The binder covers a surface of an acyl-CoA transferase from Pseudosulfitobacter where a stretch of helix meets a set of strands. Nonpolar side chains line the helical side, while the strands present an open patch of small residues beside a cluster of polar and charged ones. The binder is an 83-residue, three-helix minibinder that meets this surface with helices 1 and 3. All structures and binding effects here are computed, not measured.

Target sequence: MQVDLVIARLKANVPALQDRVRGAGDFAALLRSGSEPQAPTFAHVLYAGIVGVGRPALATGAYRQETATGINIMLTIRTSGADGQKALDDVEELEKAILAALCGWAPSEETGVFQFVRSGMVQFQKGVMRWQIDLTITDQLRISQ

Starting binder: SEEAYKSAQAQASKAFKYLDKMIFKGPDNYEELVEKIKKEAKKLAKKLAKDLDDDELEEIEKEIDRTVEFKRNAILQVWREAQ

Co-folded model of the target and the binder:
Amino acid sequence: MQVDLVIARLKANVPALQDRVRGAGDFAALLRSGSEPQAPTFAHVLYAGIVGVGRPALATGAYRQETATGINIMLTIRTSGADGQKALDDVEELEKAILAALCGWAPSEETGVFQFVRSGMVQFQKGVMRWQIDLTITDQLRISQ
Amino acid sequence: SEEAYKSAQAQASKAFKYLDKMIFKGPDNYEELVEKIKKEAKKLAKKLAKDLDDDELEEIEKEIDRTVEFKRNAILQVWREAQ
Repeated sequence: MQVDLVIARLKANVPALQDRVRGAGDFAALLRSGSEPQAPTFAHVLYAGIVGVGRPALATGAYRQETATGINIMLTIRTSGADGQKALDDVEELEKAILAALCGWAPSEETGVFQFVRSGMVQFQKGVMRWQIDLTITDQLRISQ
Repeated sequence: SEEAYKSAQAQASKAFKYLDKMIFKGPDNYEELVEKIKKEAKKLAKKLAKDLDDDELEEIEKEIDRTVEFKRNAILQVWREAQ
């Protein structure tokens, strides 16, 4: 599953995160309990579904369609600073490292590569900053008749 | 009109800020809010429609639809598991 591959890639290639990269289940548990990660930085990789892109190609005995799979990365960054400047500096460096690890990377021989879509601050409350990074990866849906 | 296309993309992106926060708020009335945000993003992009040709406008509207679907799916996946 592409989420698991992204988690492994981030753990291996983004030292600032170490092993603090989890999936939707961990994120949902935190939301359910109203909790935040205790660590200074944490990342959650979320599956954002798959969509068809453009018109399918129909040929005798074949159906082909480009697809795009969405991945959201939610960063949780804690700061002790009054104005959050350390958190902003930390997220800038962290985002650069995440994009360097993912953009242009093909997790298998049969996929396209990850592409950056957008990022930005989602919220900053009580010393905790939430920052998200949206990416897509393209692939080909091929169905034989 | 590459500059107009990029400006229309930036305008549409402003509407997505509200959608980004929905993952923390839960699923109540989210379908209605998602459709409202989709409309607002397309409306903001269309403010520059006089500077876009039909193909450029169509591409921006497809990008908006795709982005909204991705956010909707992420929200649904998380809150399905939170229950």

Mutations are always in the binder. Each variant is compared with the reference, the best design up to that point.

## Variant 1: A74V

A74, on binder helix 3, touches only the target's A48. Built from the starting design, the A74V variant is the stronger predicted binder. Valine keeps that contact and also reaches the target's L46, so its extra methyl groups probably fill nonpolar space that alanine leaves empty. A74V becomes the reference.

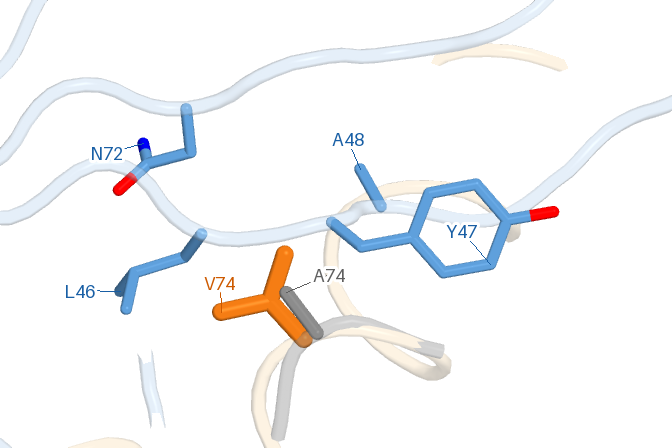
A74V beside target L46, Y47, A48 and N72, with the old side chain gray, the new one orange and target residues blue. Each close-up shows one of several predicted models, with close polar atoms joined by dashes; the description keeps to bonds found in a majority of the models.

## Variant 2: Y18E, K21L, W79R

Binder Y18 has no lasting target contact, K21 grazes target V122, and W79 rests against target L31. Predicted affinity comes out about level, and the reference stays. L21 settles onto V122, while E18 and R79 make no stable contact. Elsewhere, contacts with target G25, Y47 and Q123 are gained and others with A28, L46 and R118 are lost. Gains and losses may cancel.

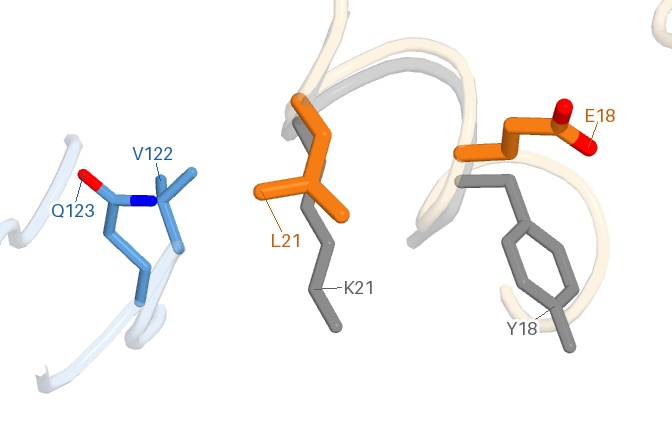
K21L and Y18E, shown with target V122 and Q123.

## Variant 3: D20F, K71R, V74T

Binder D20 forms a salt bridge with target R118, touches V122 and hydrogen-bonds to Q132. K71 also bonds to Q132 and pairs with target D134, though it lies near the like-charged R118. V74 covers target L46 and A48. Under these mutations, predicted affinity falls sharply, and no reliable binding mode emerges. Removing the acid while keeping a positive charge near R118 could be costly, as could a hydroxyl against L46, but the effects cannot be separated.

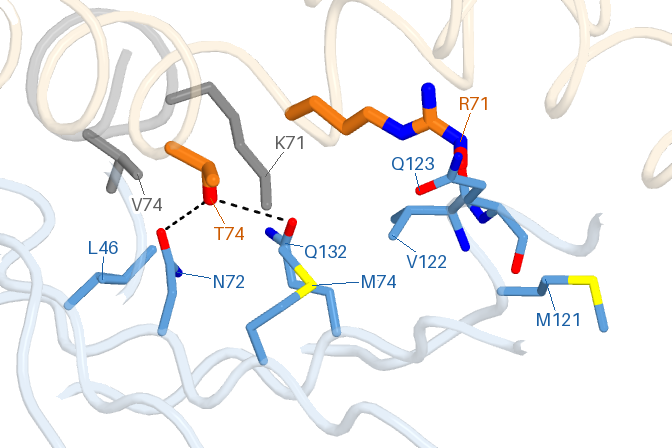
V74T and K71R, with target residues including L46, N72, M74 and Q132.

## Variant 4: E56D, F70W, K71F

Binder E56 makes no regular target contact. F70 lies across target A48, G49, V51, A68, T69, G70 and T136, and K71 engages Q132 and D134. This variant is predicted to be a much weaker binder than the reference. Its placement is too uncertain to assign contacts. Tryptophan may fit the patch poorly, and phenylalanine cannot supply lysine's polar bonds.

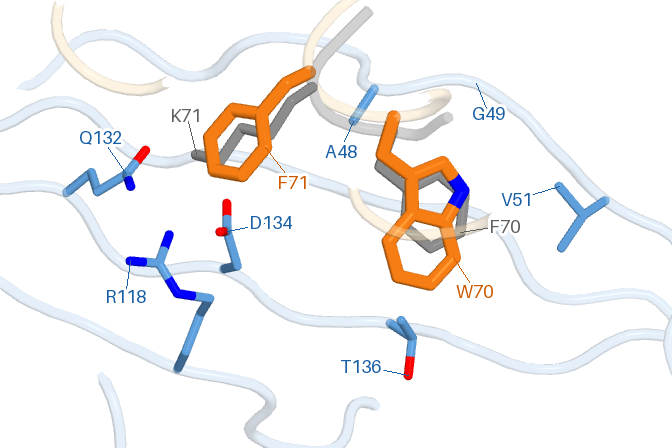
F70W and K71F, with target A48, G49, V51, R118, Q132, D134 and T136.

## Variant 5: Q11E

Q11, on binder helix 1, has no persistent contact with the target. The mutation registers essentially no change in predicted affinity and is not carried forward. Glutamate makes no contact either, so the added charge apparently has nothing to act on.

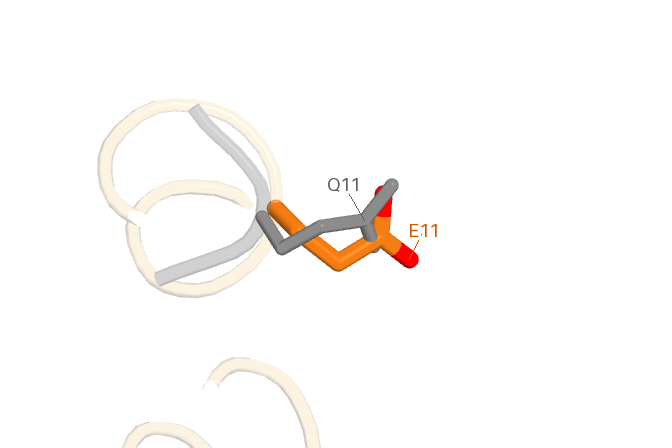
Q11E, with no target residue near enough to draw.

## Variant 6: N73I

Binder N73 lies against target A48 and G49 and hydrogen-bonds to the A48 backbone. Under N73I, predicted affinity goes down steeply. Isoleucine touches the same residues, but its side chain cannot form the hydrogen bond. Binder K71 also loses its bond to Q132, and F16 and F70 lose touch with target R118 and T69, respectively, although binder F24 gains Q123. The asparagine probably both satisfies a backbone polar group and helps position helix 3.

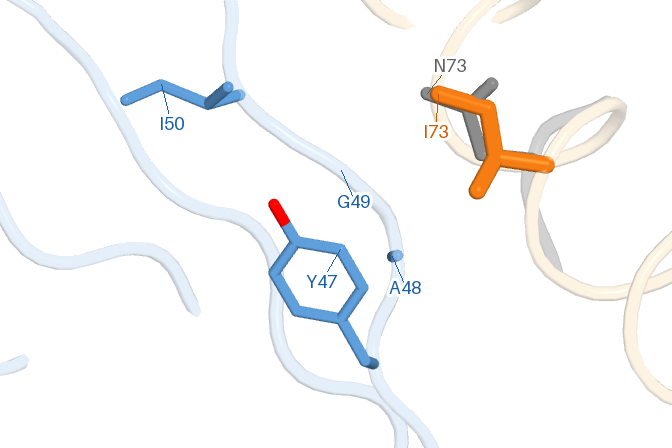
N73I beside target Y47, A48, G49 and I50.

## Variant 7: F16Q, F70T, K71N

Binder F16 leans on target R118, F70 covers the patch around target A48 and V51, and K71 reaches Q132 and D134. Toward the target, this variant is expected to be far weaker, and it cannot be placed with confidence. It gives up two aromatic rings and a long charged side chain for smaller polar groups, which likely cover less surface. No single mutation can be blamed.

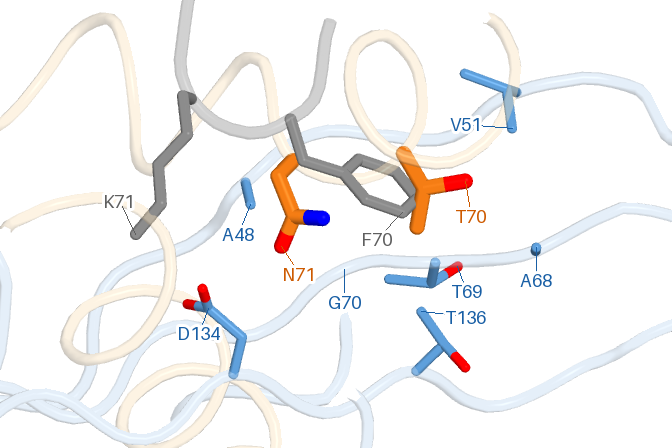
F70T and K71N overlaid on the reference pose, with target residues including A48, V51, D134 and T136.

## Variant 8: K21L, M22L, L33K

Binder K21 only brushes target V122, while M22 and L33 make no lasting target contact. Predicted affinity registers a gain, and all three mutations enter the reference. L21 sits against V122, L22 and K33 stay off the target, and binder F16 loses its hold on R118. Leucine is a natural partner for valine, but K21L is never isolated and is also part of the neutral variant 2. The other two mutations may contribute through the binder's own fold.

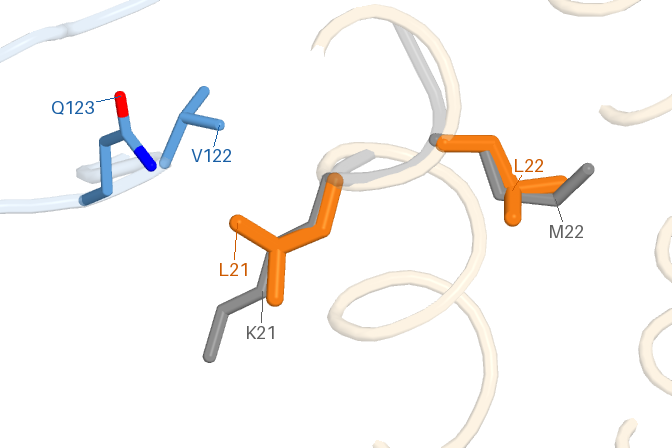
K21L and M22L, shown with target V122 and Q123.

## Variant 9: I23M

I23, on binder helix 1, rests on F27 of the target helix. Under I23M, predicted affinity goes down, so isoleucine stays. Methionine touches both F27 and L31, but binder F24 loses target M74 and binder V78 loses target L46. The longer, more flexible side chain seems to gain its contact at the expense of its neighbors' fit.

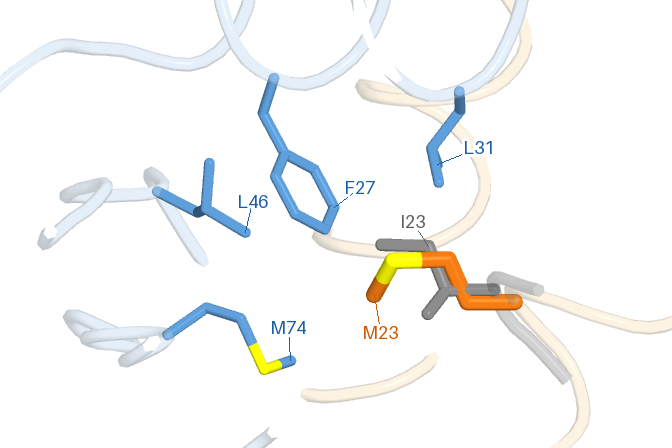
I23M among target F27, L31, L46 and M74.

## Variant 10: V74A

Binder V74 contacts target L46 and A48, and this mutation restores the starting alanine. The variant is a far weaker predicted binder than the reference. Alanine reaches only A48. Binder D20 and K71 also loosen their contacts with Q132, although F16 regains R118. Together with variant 1, this suggests that valine fills a useful space and may steady the nearby polar contacts. V74 stays.

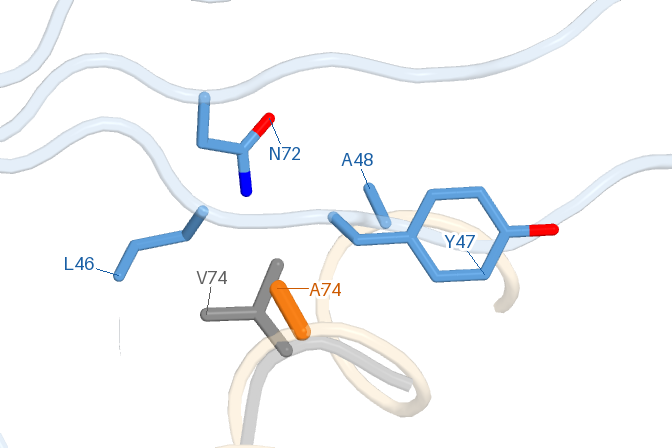
V74A beside target L46, Y47, A48 and N72.

## Variant 11: F16S, L21I, K71V

In this reference, binder F16 just skims target R118 and L21 lies on V122. K71 bonds to Q132 near R118, no longer pairing with D134. Predicted affinity shows a large drop, with no dependable bound arrangement. Valine cannot keep the Q132 bond, and all three new residues are only modest helix formers. Either factor could contribute.

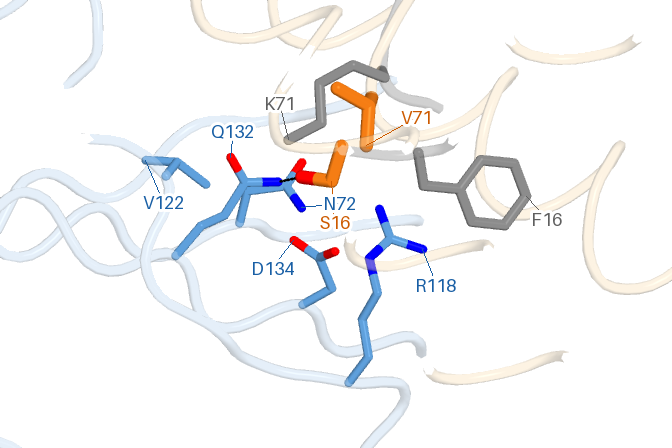
K71V and F16S, with target N72, R118, V122, Q132 and D134.

## Variant 12: D20W, F70Y, N73Y

Binder D20 links target R118 and Q132, F70 covers the small residues on the strands, and N73 bonds to the A48 backbone. With all three replaced, predicted affinity falls a long way, and the binder's position becomes uncertain. Bulky rings replace two short polar side chains, while position 70 gains a hydroxyl. Crowding and lost polar bonds are plausible causes, but F70Y cannot be judged on its own.

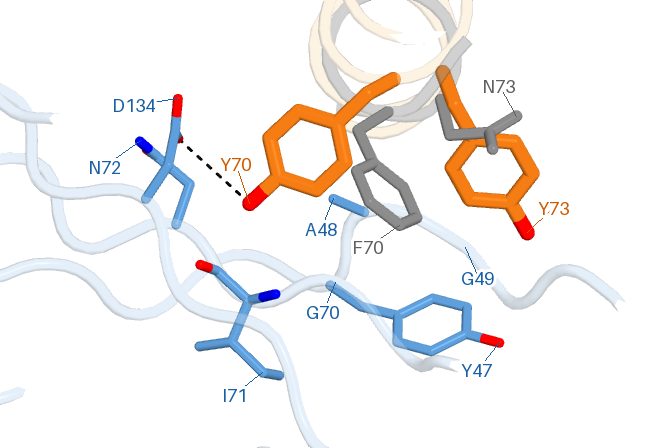
F70Y and N73Y, with target residues including Y47, A48, G49, G70 and N72.

## Variant 13: F70N

Binder F70 spans the strand surface from target A48 and G49 across to A68 and T136. The F70N variant is predicted to bind much more weakly than the reference. Asparagine retains only A48. Binder R66 also leaves target V51, and a new contact between L21 and target Q123 does not compensate. Glycines and alanines leave room for a flat ring to lie close to the strands, which probably explains why a small amide is a poor substitute.

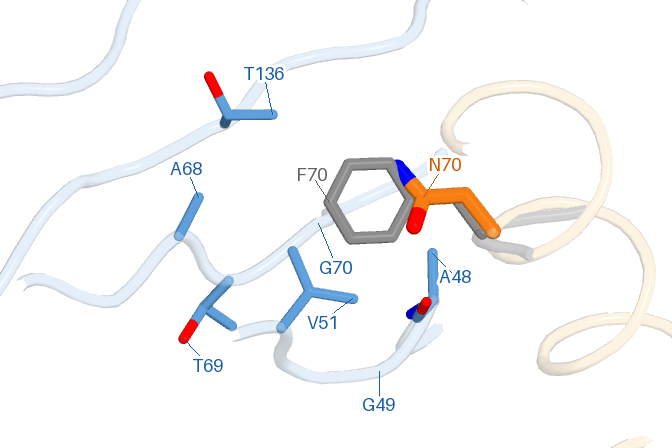
F70N over target A48, G49, V51, A68, T69, G70 and T136.

## Variant 14: F16M, F24L, Q77L

Binder F16 makes glancing contact with target R118. F24 nestles among target F27, L31, M74, V122, Q123 and R130, while Q77 touches target A24 and Y47 and bonds to the Y47 backbone. Predicted affinity comes out far lower, and no trustworthy pose is found. Leucine may underfill the F24 site, and at position 77 it cannot make the side-chain hydrogen bond. The share of each mutation is unknown.

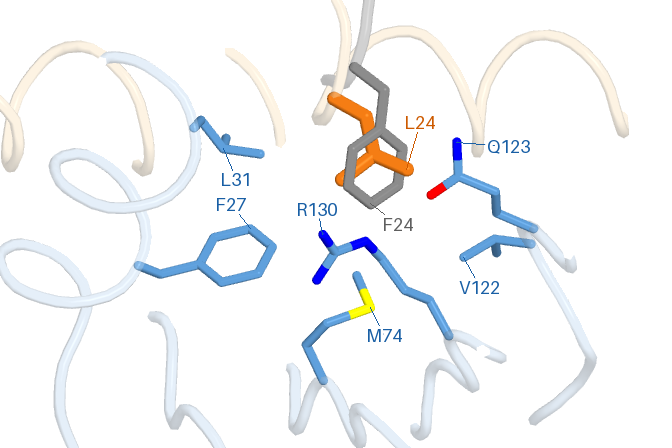
F24L among target F27, L31, M74, V122, Q123 and R130.

## Variant 15: Y30L

Y30, on binder helix 2, has no sustained contact with the target. Under Y30L, predicted affinity goes up, and this variant becomes the reference. Leucine makes no target contact either. Binder F16 returns to R118, and Q77 loses target A24. These shifts do not clearly explain the gain, which may come from a change in how the binder's helices fit together.

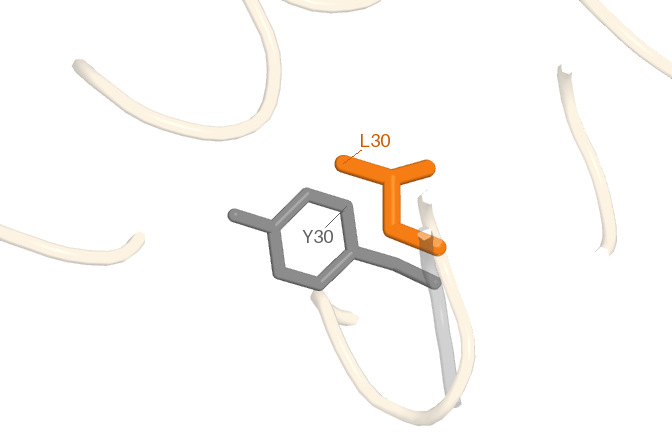
Y30L, with no target residue within drawing range.

## Variant 16: Y18E, E40K, D51E

Binder Y18 on helix 1, and E40 and D51 on helix 2, all lack stable target contacts. The variant is predicted to be neither stronger nor weaker, and is set aside. The new side chains also stay off the target, which may be why even a charge reversal matters little. Binder F24 loses target M74 without an evident penalty.

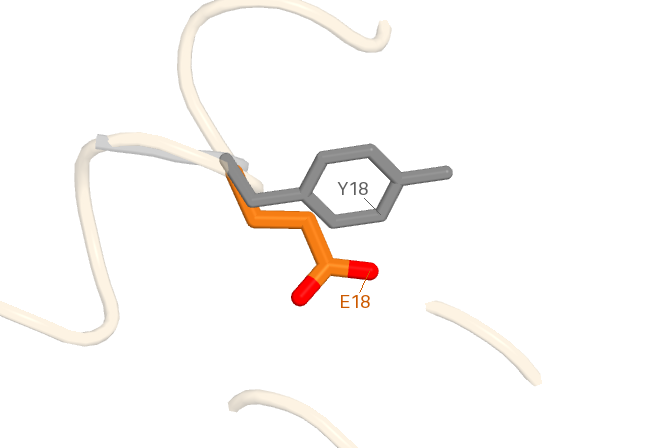
Y18E, with no target residue close enough to show.

## Variant 17: S13A, Y18E, L57K

Binder S13 and Y18 on helix 1, and L57 on helix 3, do not regularly touch the target. Predicted affinity shows no real change, so the reference stands. None of the replacements gains a contact, and the interface is preserved. These positions appear to lie too far from the binding surface for these mutations to matter.

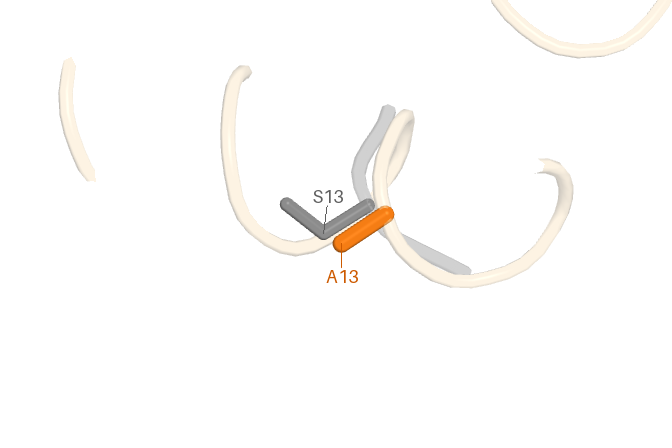
S13A, with no target residue nearby to draw.

## Variant 18: D20A

Binder D20 pairs with target R118, bonds to Q132 and touches V122. Under D20A, predicted affinity goes down, and the mutation is not kept. Alanine retains only V122. The surroundings rearrange: binder T67 bonds to R118, K71 bonds to target N72 and moves away from R118, and L21 replaces F24 against Q123. These contacts apparently make up only partly for a carboxylate that serves both R118 and Q132.

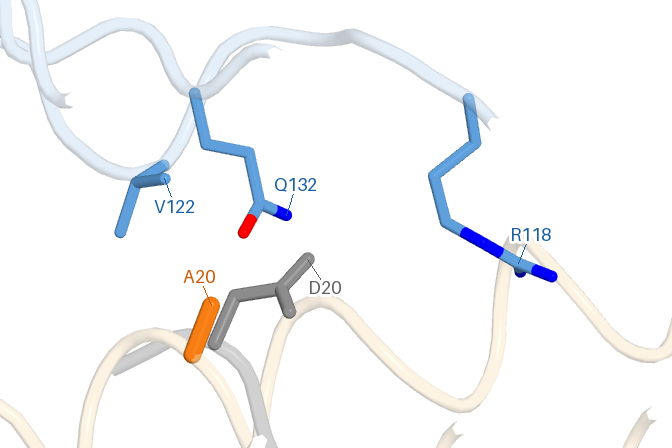
D20A facing target R118, V122 and Q132.

## The final design

The best design overall is variant 15, which carries K21L, M22L, Y30L, L33K and A74V. It is predicted to bind far better than the starting design, with a confidently modelled interface.

Final binder: SEEAYKSAQAQASKAFKYLDLLIFKGPDNLEEKVEKIKKEAKKLAKKLAKDLDDDELEEIEKEIDRTVEFKRNVILQVWREAQ

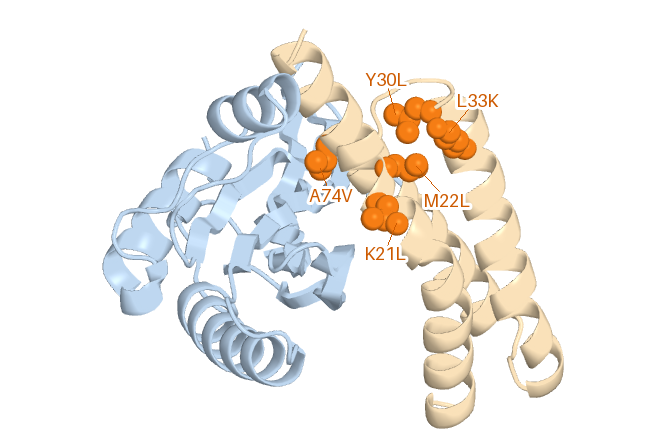
The final complex, with the target pale blue, the binder pale orange and side chains that differ from the start as orange spheres.

## What this target wants

The predictions favor nonpolar side chains fitted closely to each site: phenylalanine at binder position 70 over the small strand residues, valine at 74 against target L46 and A48, and isoleucine at 23 against F27. Binder F24, V78, W79 and A82 extend coverage around the target helix, and L21 covers V122, though none is tested alone.

They also favor specific polar partners: asparagine at binder position 73 for the A48 backbone, and aspartate at 20 for target R118 and Q132. K71 also bonds to Q132 and is prudent to keep. Every variant that replaces it is predicted to be far weaker, but each carries other mutations too.

The predictions argue against shrinking binder positions 70 or 74, making 20 or 73 nonpolar, or lengthening 23 to methionine. Charge changes away from the interface mostly offer little, although Y30L suggests that a residue with no target contact can still improve predicted binding.